Variants of a minibinder against a DUF4258 domain-containing protein

The target is a DUF4258 domain-containing protein from Cyanobacteriota: MTLDKHQIDGIGKITSKTLPTHKFEEIMQMAGYRRISSQPAEGDRIKVDWYHYKWPKVEAIYTPDQKVAITAYHPEKKGLAGY

The starting design is a minibinder of 94 residues: MKARPLKRFIRDLIRVFREIARRNPRLRRELGKARRYARRKLRKADNMSEEEFDDFFNMEWEIFQYLKRELPPEDQRFVRELERLYERFLRELA

Predicted complex (target, then binder):
Amino acid sequence: MTLDKHQIDGIGKITSKTLPTHKFEEIMQMAGYRRISSQPAEGDRIKVDWYHYKWPKVEAIYTPDQKVAITAYHPEKKGLAGY
Amino acid sequence: MKARPLKRFIRDLIRVFREIARRNPRLRRELGKARRYARRKLRKADNMSEEEFDDFFNMEWEIFQYLKRELPPEDQRFVRELERLYERFLRELA
Repeated sequence: MTLDKHQIDGIGKITSKTLPTHKFEEIMQMAGYRRISSQPAEGDRIKVDWYHYKWPKVEAIYTPDQKVAITAYHPEKKGLAGY
Repeated sequence: MKARPLKRFIRDLIRVFREIARRNPRLRRELGKARRYARRKLRKADNMSEEEFDDFFNMEWEIFQYLKRELPPEDQRFVRELERLYERFLRELA
């Protein structure tokens, strides 16, 4: 999957397949998303969580060295855990 | 993750949910559930993993969307207050 395959709330269409991470992060920050947490992803990649006060979170996938943003998307909603 | 901002956020949510429930009797059941859930997370805030945080934040976001749909026009000010709480919280965590 690539950046150009997904639409993210609050930003314009990204037409590049990938972006340098710093450019991607500038776009996200300007739209009001905040990078809060990260976890390992397939192939030693890094999954980074970008949260927003009004839109669903975005999961971004970076290369292992975190220099390239490979893709980003609004994940499918998990079922609600019981209260 | 930073426990102090998280605790403040959770306490603020509980306060706002209580005010909304008082003004809106038909929402009291769901907001009672939301407040009990928030109190459980407040007790664990010092030891919340990133996965637990993600689940918590997604649940609160869904409750917030529910309130946007259900609140009458005269109470839409609570939506703006919640947006400010969320924004401040995320800013403090980042």

Every structure and every effect on binding described here is predicted by computation, not measured.

The first variant makes the change A94I at the binder's C-terminal end, and it ranks worse than the starting design. A94 rests against target R34, whereas with isoleucine there the complex cannot be modelled reliably. A larger, branched side chain may not fit, but there are no new contacts to check this against. The starting design remains the working design.

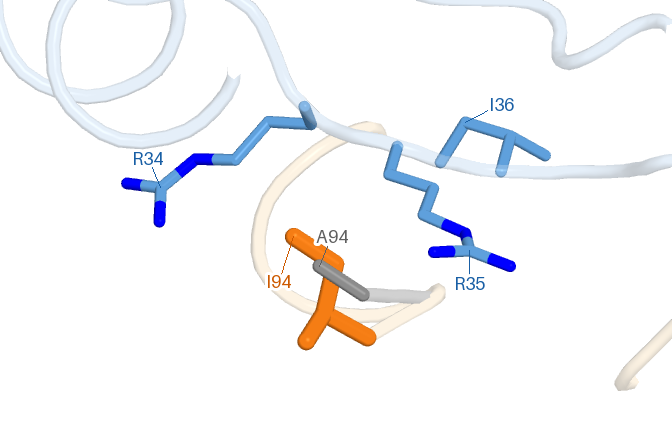
A94I beside target R34, R35 and I36, with the old side chain in gray, the new one in orange and target residues in blue. Throughout, dashed lines are the polar contacts of just the one model drawn; the description keeps to bonds found in a majority of the models.

R40H in binder helix 2, combined with D55E in helix 3, is predicted to be tolerated, ranking about level with the working design. R40 only grazes target Y83, while D55 forms a salt bridge with target K78. Neither replacement keeps a steady contact, which suggests that this salt bridge contributes little in the starting design. Neither change is kept.

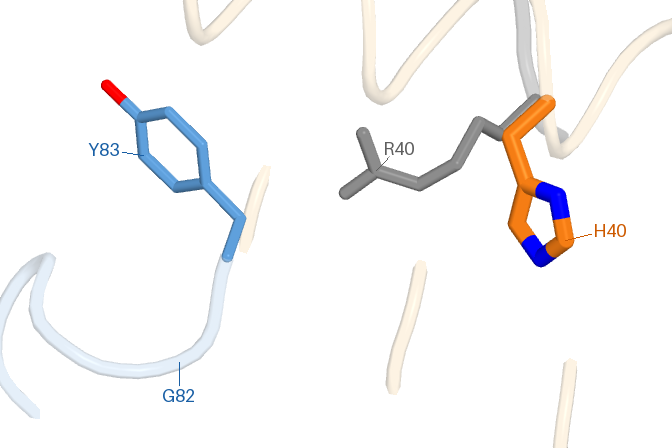
R40H with target G82 and Y83.

With M59Q in helix 3 and L90Y in helix 4, predicted affinity is lower. M59 lies against target L80 and Y83, and L90 sits among target R34, I36, Y51 and H52. One change makes a nonpolar contact polar, and the other adds bulk to a well-surrounded position. The variant has no dependable placement on the target, and this pair alone cannot show which change is responsible. Both are dropped.

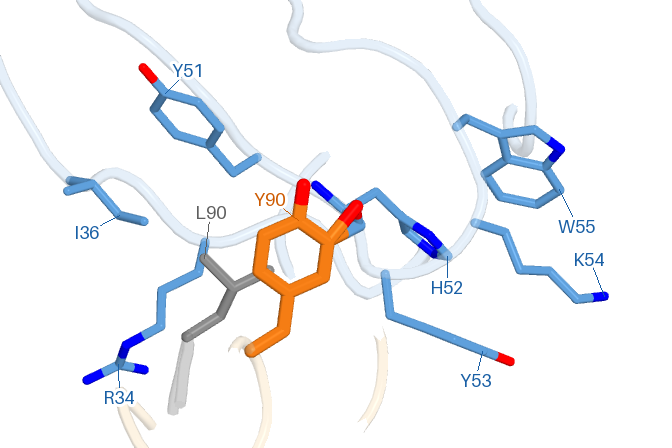
L90Y with target R34, I36 and the stretch from Y51 to W55.

On its own, M59Y is predicted to diminish binding. Again the model does not settle on a trustworthy complex. A flexible methionine may adapt to target L80 and Y83 in a way that a rigid aromatic ring cannot, although this is inferred only from the old contacts. The binder keeps M59.

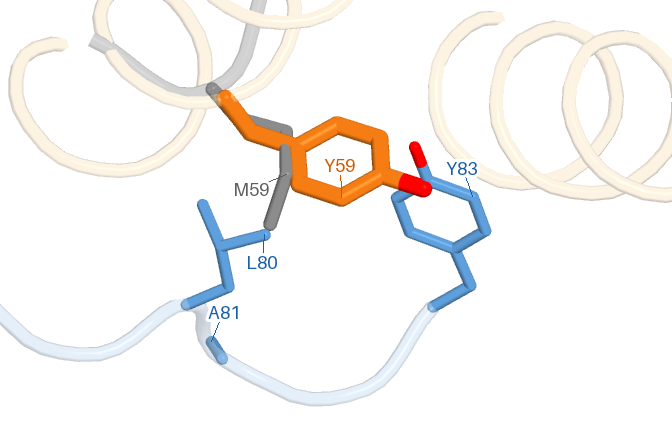
M59Y, with the variant laid onto the earlier design's pose, near target L80, A81 and Y83.

F57M, in helix 3, is predicted to boost binding. Both side chains lie against target Y51, so the difference may be one of fit, with methionine able to bend around the tyrosine ring. Elsewhere, binder E50 loses its packing against target S37, and binder R91 comes to lie along target R34, although this brings two positive charges close together. The F57M variant becomes the working design.

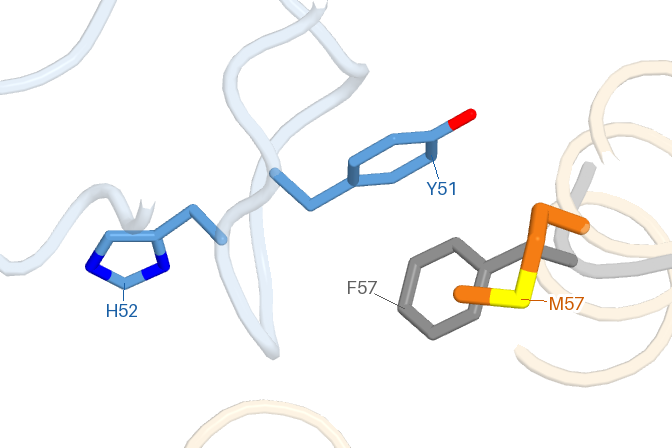
F57M with target Y51 and H52.

A variant carrying D55F in helix 3 and L93R in helix 4 ranks far worse. In the working design, D55 makes only glancing contact with target K78, and L93 forms a hydrophobic contact with target I36. No reliable bound arrangement emerges for the variant. Placing a charge against isoleucine is a plausible cost, but it cannot be separated from the effect of the new phenylalanine. Both changes are discarded.

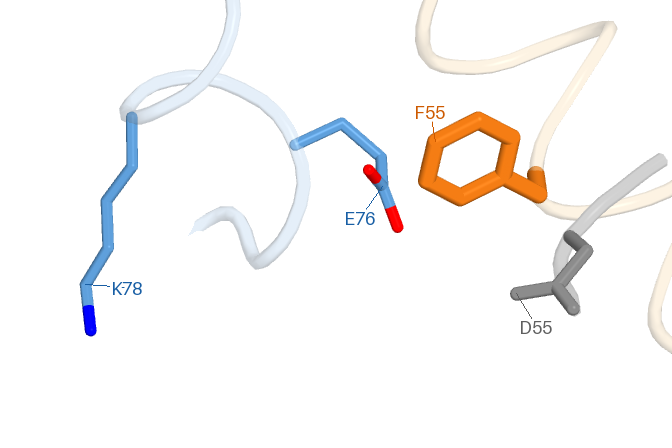
D55F with target E76 and K78.

Predicted affinity is lower with E83I, in helix 4. Isoleucine still touches target Y53, as glutamate does. Binder M59 gains a contact with target G82 and binder W61 one with target Y53, but binder D54 loses its hydrogen bond to target Y51. That loss may matter, as may the poorer fit of a beta-branched side chain in a helix. E83 stays.

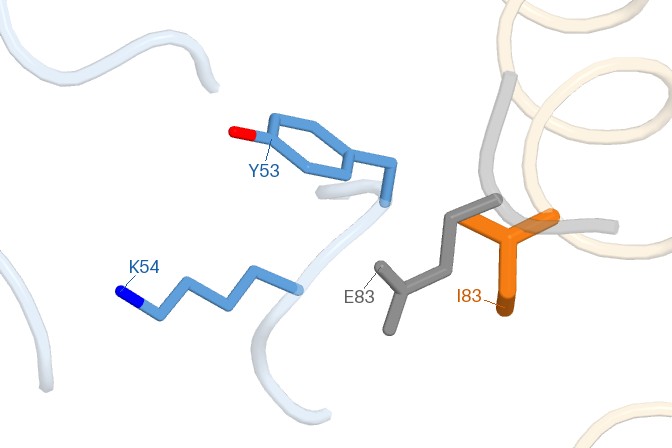
E83I with target Y53 and K54.

The change E50H, in helix 3, is predicted to be advantageous. E50 hardly reaches target S37, whereas histidine rests on target Q39 and forms hydrogen bonds with both Q39 and target D49. The likely benefit is that a nearly idle side chain becomes a polar partner, while a negative charge is removed from the neighborhood of an aspartate. E50H joins F57M in the working design.

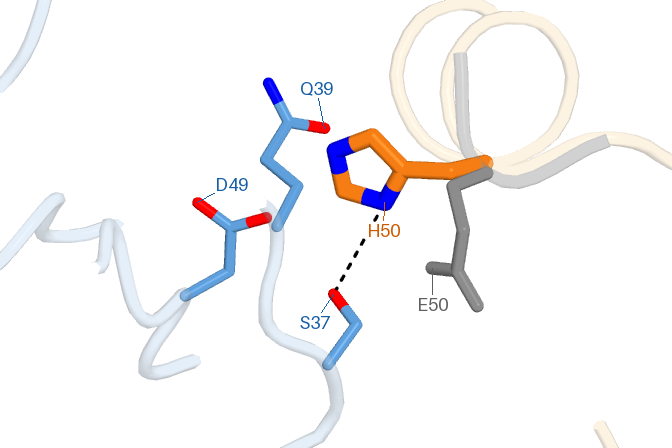
E50H with target S37, Q39 and D49.

L93D is predicted to be strongly damaging. Aspartate remains against target I36, but it offers a short, charged group where leucine offers a hydrocarbon surface, and shielding that charge from water is probably costly. Binder L90 picks up a contact with target R34 as binder R91 loses one, and the hydrogen bond from binder E30 to target Y83 disappears. The working design retains L93.

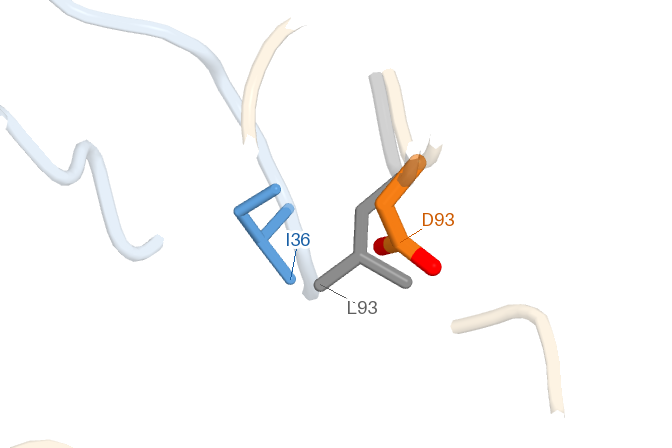
L93D with target I36.

Pairing M57I with L90Y leaves predicted affinity about the same. I57 keeps the contact with target Y51. Y90 still meets target Y51 and H52 but exchanges I36 for R34, and binder W61 gains a contact with target Y53. Tyrosine can therefore be accommodated at binder position 90, at least alongside I57. This casts suspicion on M59Q in the earlier pair, though the backgrounds differ. The working design is unchanged.

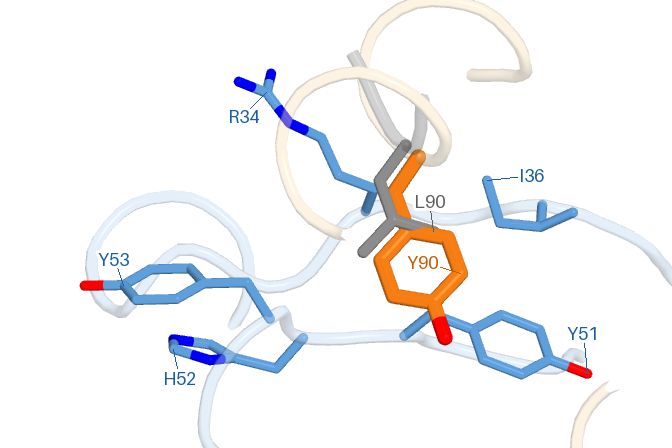
L90Y with target R34, I36, Y51, H52 and Y53.

With E83P, the binder ranks far worse. The contact with target Y53 survives, but proline lacks the backbone NH needed for helical hydrogen bonding and probably distorts helix 4. Contacts on other helices are lost, between binder E30 and target Y83 and between binder Y66 and target L80, which fits a disturbance spreading beyond the changed residue. The change is not kept.

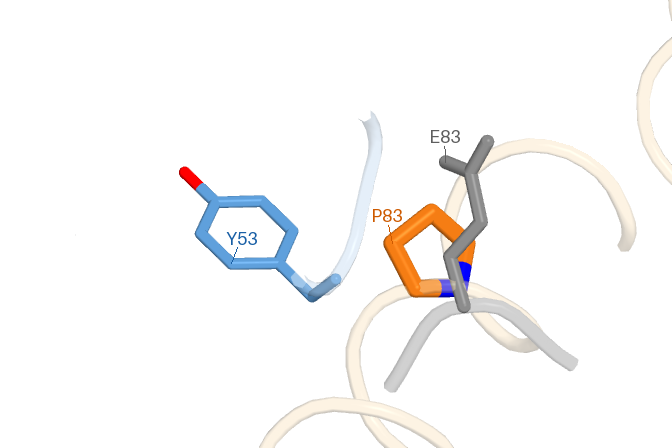
E83P with target Y53.

E30L, in helix 2, is predicted to be tolerated, with no clear gain or loss. Glutamate forms a hydrogen bond with target Y83, while leucine has no lasting contact with the target. The bond thus appears dispensable, so its loss is unlikely to explain the results for L93D and E83P. The working design keeps E30.

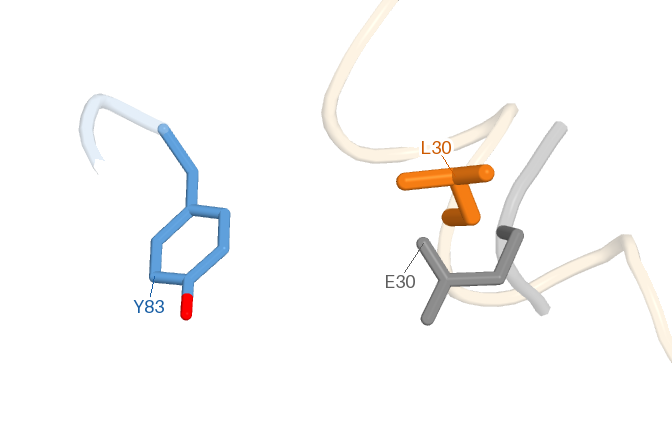
E30L with target Y83.

Together, F64K in helix 3 and Y86A in helix 4 are predicted to boost binding greatly. F64 has no stable target contact, but lysine reaches the backbone of target Y53 and forms a hydrogen bond. A86 still touches that same residue with a much smaller side chain. Removing two aromatic rings may let the target loop settle more closely, though neither change is tested alone.

The rest of the interface shifts as well. Binder D55 gains hydrogen bonds to target Y83 as binder E30 and K33 release it, binder D54 lies against target K57, and binder F53 loses touch with target I36. Both changes enter the working design.

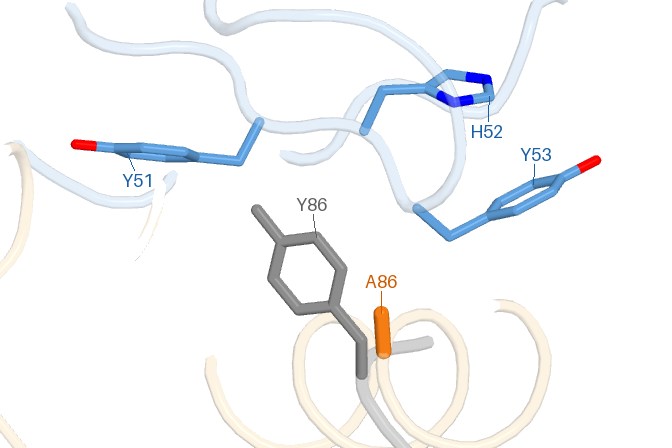
Y86A with target Y51, H52 and Y53.

E83M ranks about the same as the new working design. Methionine keeps the contact with target Y53 and adds one with target K54, without a clear predicted benefit. Glutamate and methionine both suit helices, isoleucine less so and proline least, so this position seems to depend more on helical geometry than on charge. The change is not carried forward.

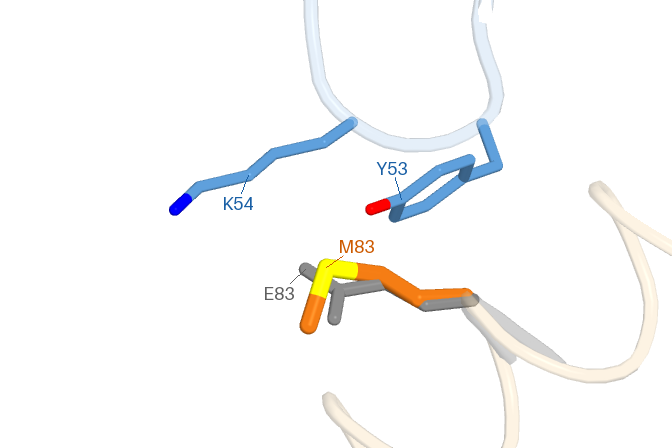
E83M with target Y53 and K54.

F53Y, in binder helix 3, lowers predicted affinity. Either ring lies against target Y51, but the added hydroxyl finds no hydrogen-bond partner on the target and may be unwelcome in a nonpolar contact. Binder E62 gains a hydrogen bond to the backbone of target G79, while binder N58 loses one to the backbone of target K78 and binder L90 parts from target R34. The binder keeps F53.

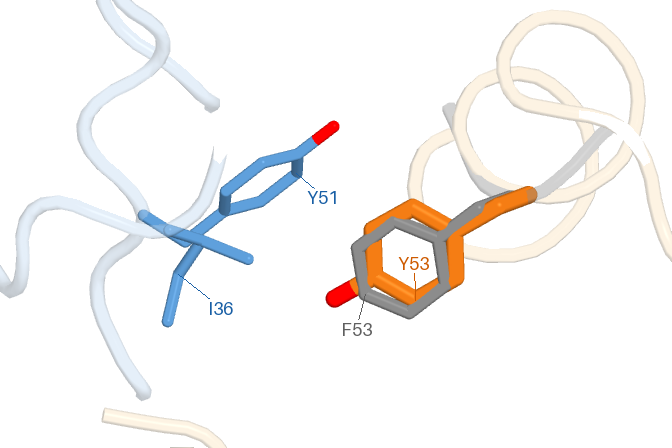
F53Y with target I36 and Y51.

The change L90T is predicted to diminish binding. Leucine spans target R34, I36, Y51 and H52, of which the shorter, more polar threonine reaches only R34, probably leaving the site underfilled. The hydrogen bonds of binder E62 and N58 shift as they do with F53Y. L90 is retained.

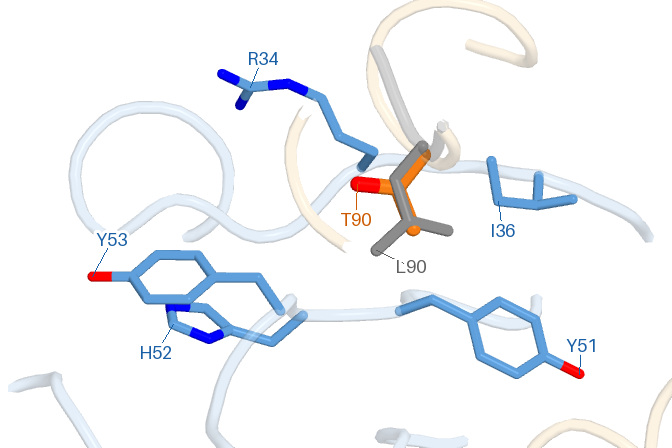
L90T with target R34, I36, Y51, H52 and Y53.

At the same position, L90Q gives a much lower predicted affinity. Glutamine touches target R34 and forms hydrogen bonds to the backbone of target G32 and Y53, yet gives up the packing against target I36, Y51 and H52. Among other shifts, binder H50 loses its packing against target Q39, and binder D55 loses a hydrogen bond to target Y83. The new polar bonds apparently cannot replace the hydrophobic contact, and the change is dropped.

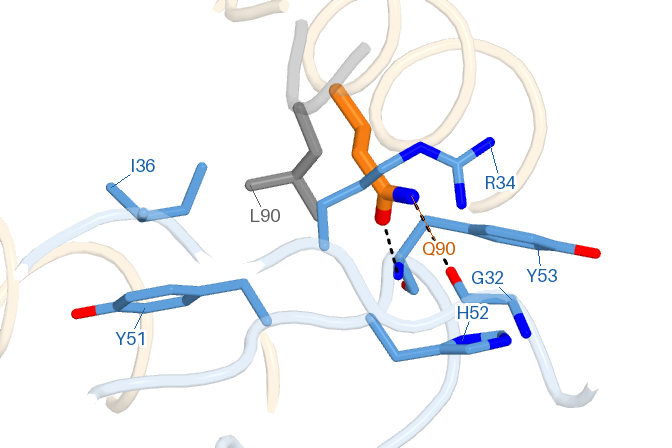
L90Q with target G32, R34, I36, Y51, H52 and Y53.

F53D ranks far worse than the working design. The binder's phenylalanine rests on target Y51, whereas aspartate holds no consistent contact. Nearby, binder H50 and D54 lose their packing against target Q39 and K57, respectively, and D54 ends up close to the like-charged target D49. Losing the ring and adding acid to this region probably both contribute. F53 stays.

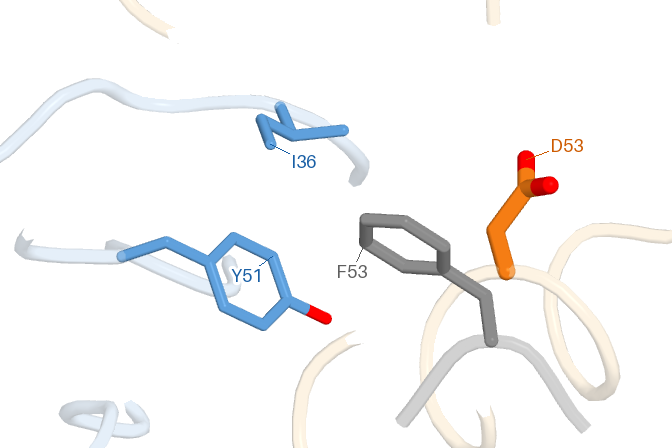
F53D with target I36 and Y51.

W61E, in helix 3, is predicted to be damaging. Tryptophan spreads across target W55, P56 and K77 and forms a hydrogen bond to the backbone of target K54. Glutamate keeps only the P56 contact, and binder D54, D55 and N58 each lose an interaction too. The broad indole ring seems to supply both surface and a hydrogen-bond donor that glutamate cannot match. W61 is kept.

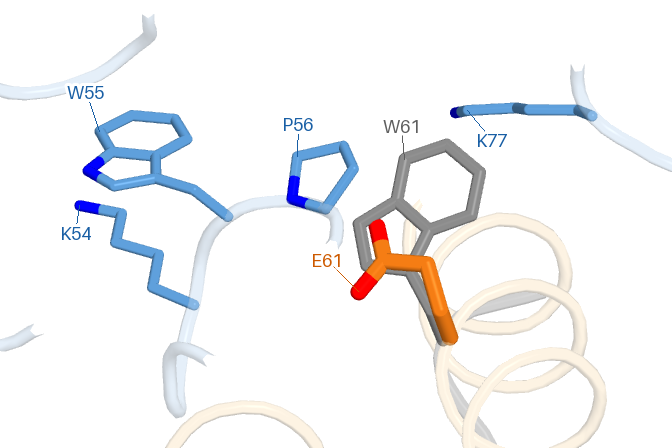
W61E with target K54, W55, P56 and K77.

The best design overall carries E50H, F57M, F64K and Y86A. It ranks far better than the starting design, and its interface is modelled with confidence.

Its sequence is: MKARPLKRFIRDLIRVFREIARRNPRLRRELGKARRYARRKLRKADNMSHEEFDDFMNMEWEIKQYLKRELPPEDQRFVRELERLAERFLRELA

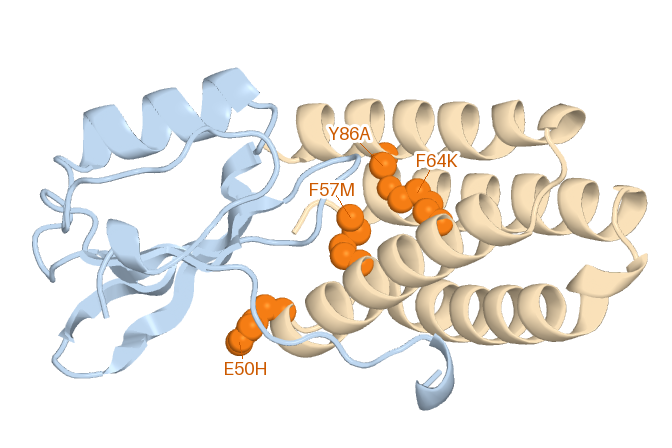
The whole final complex, with the target in pale blue, the binder in pale orange and the side chains that differ from the start as orange spheres.

Against this target, the predictions favor a binder that covers the strand surface around target I36 and Y51 with nonpolar side chains. On the binder, that means phenylalanine at 53, methionine in preference to phenylalanine at 57, and leucine at 90 and 93, with I57 and Y90 acceptable as a pair. Along the target's loops and C-terminal stretch, they favor binder W61 against target W55 and P56, and binder M59 beside target Y83.

The favored polar contacts lie around this patch. Histidine suits binder position 50, near target Q39 and D49, and the largest predicted gain comes from binder K64 and A86 together at target Y53. Binder D54, D55 and N58 add hydrogen bonds in the final model, although none is tested alone. Binder position 83 accepts a helix-friendly glutamate or methionine.

The predictions disfavor a hydroxyl or an acid at binder position 53, threonine or glutamine at 90, and an acid at 61 or 93. They also weigh against tyrosine at 59, isoleucine at 94, and isoleucine or especially proline at 83. New hydrogen bonds appear worthwhile only when the hydrophobic packing around target I36 and Y51 is largely preserved.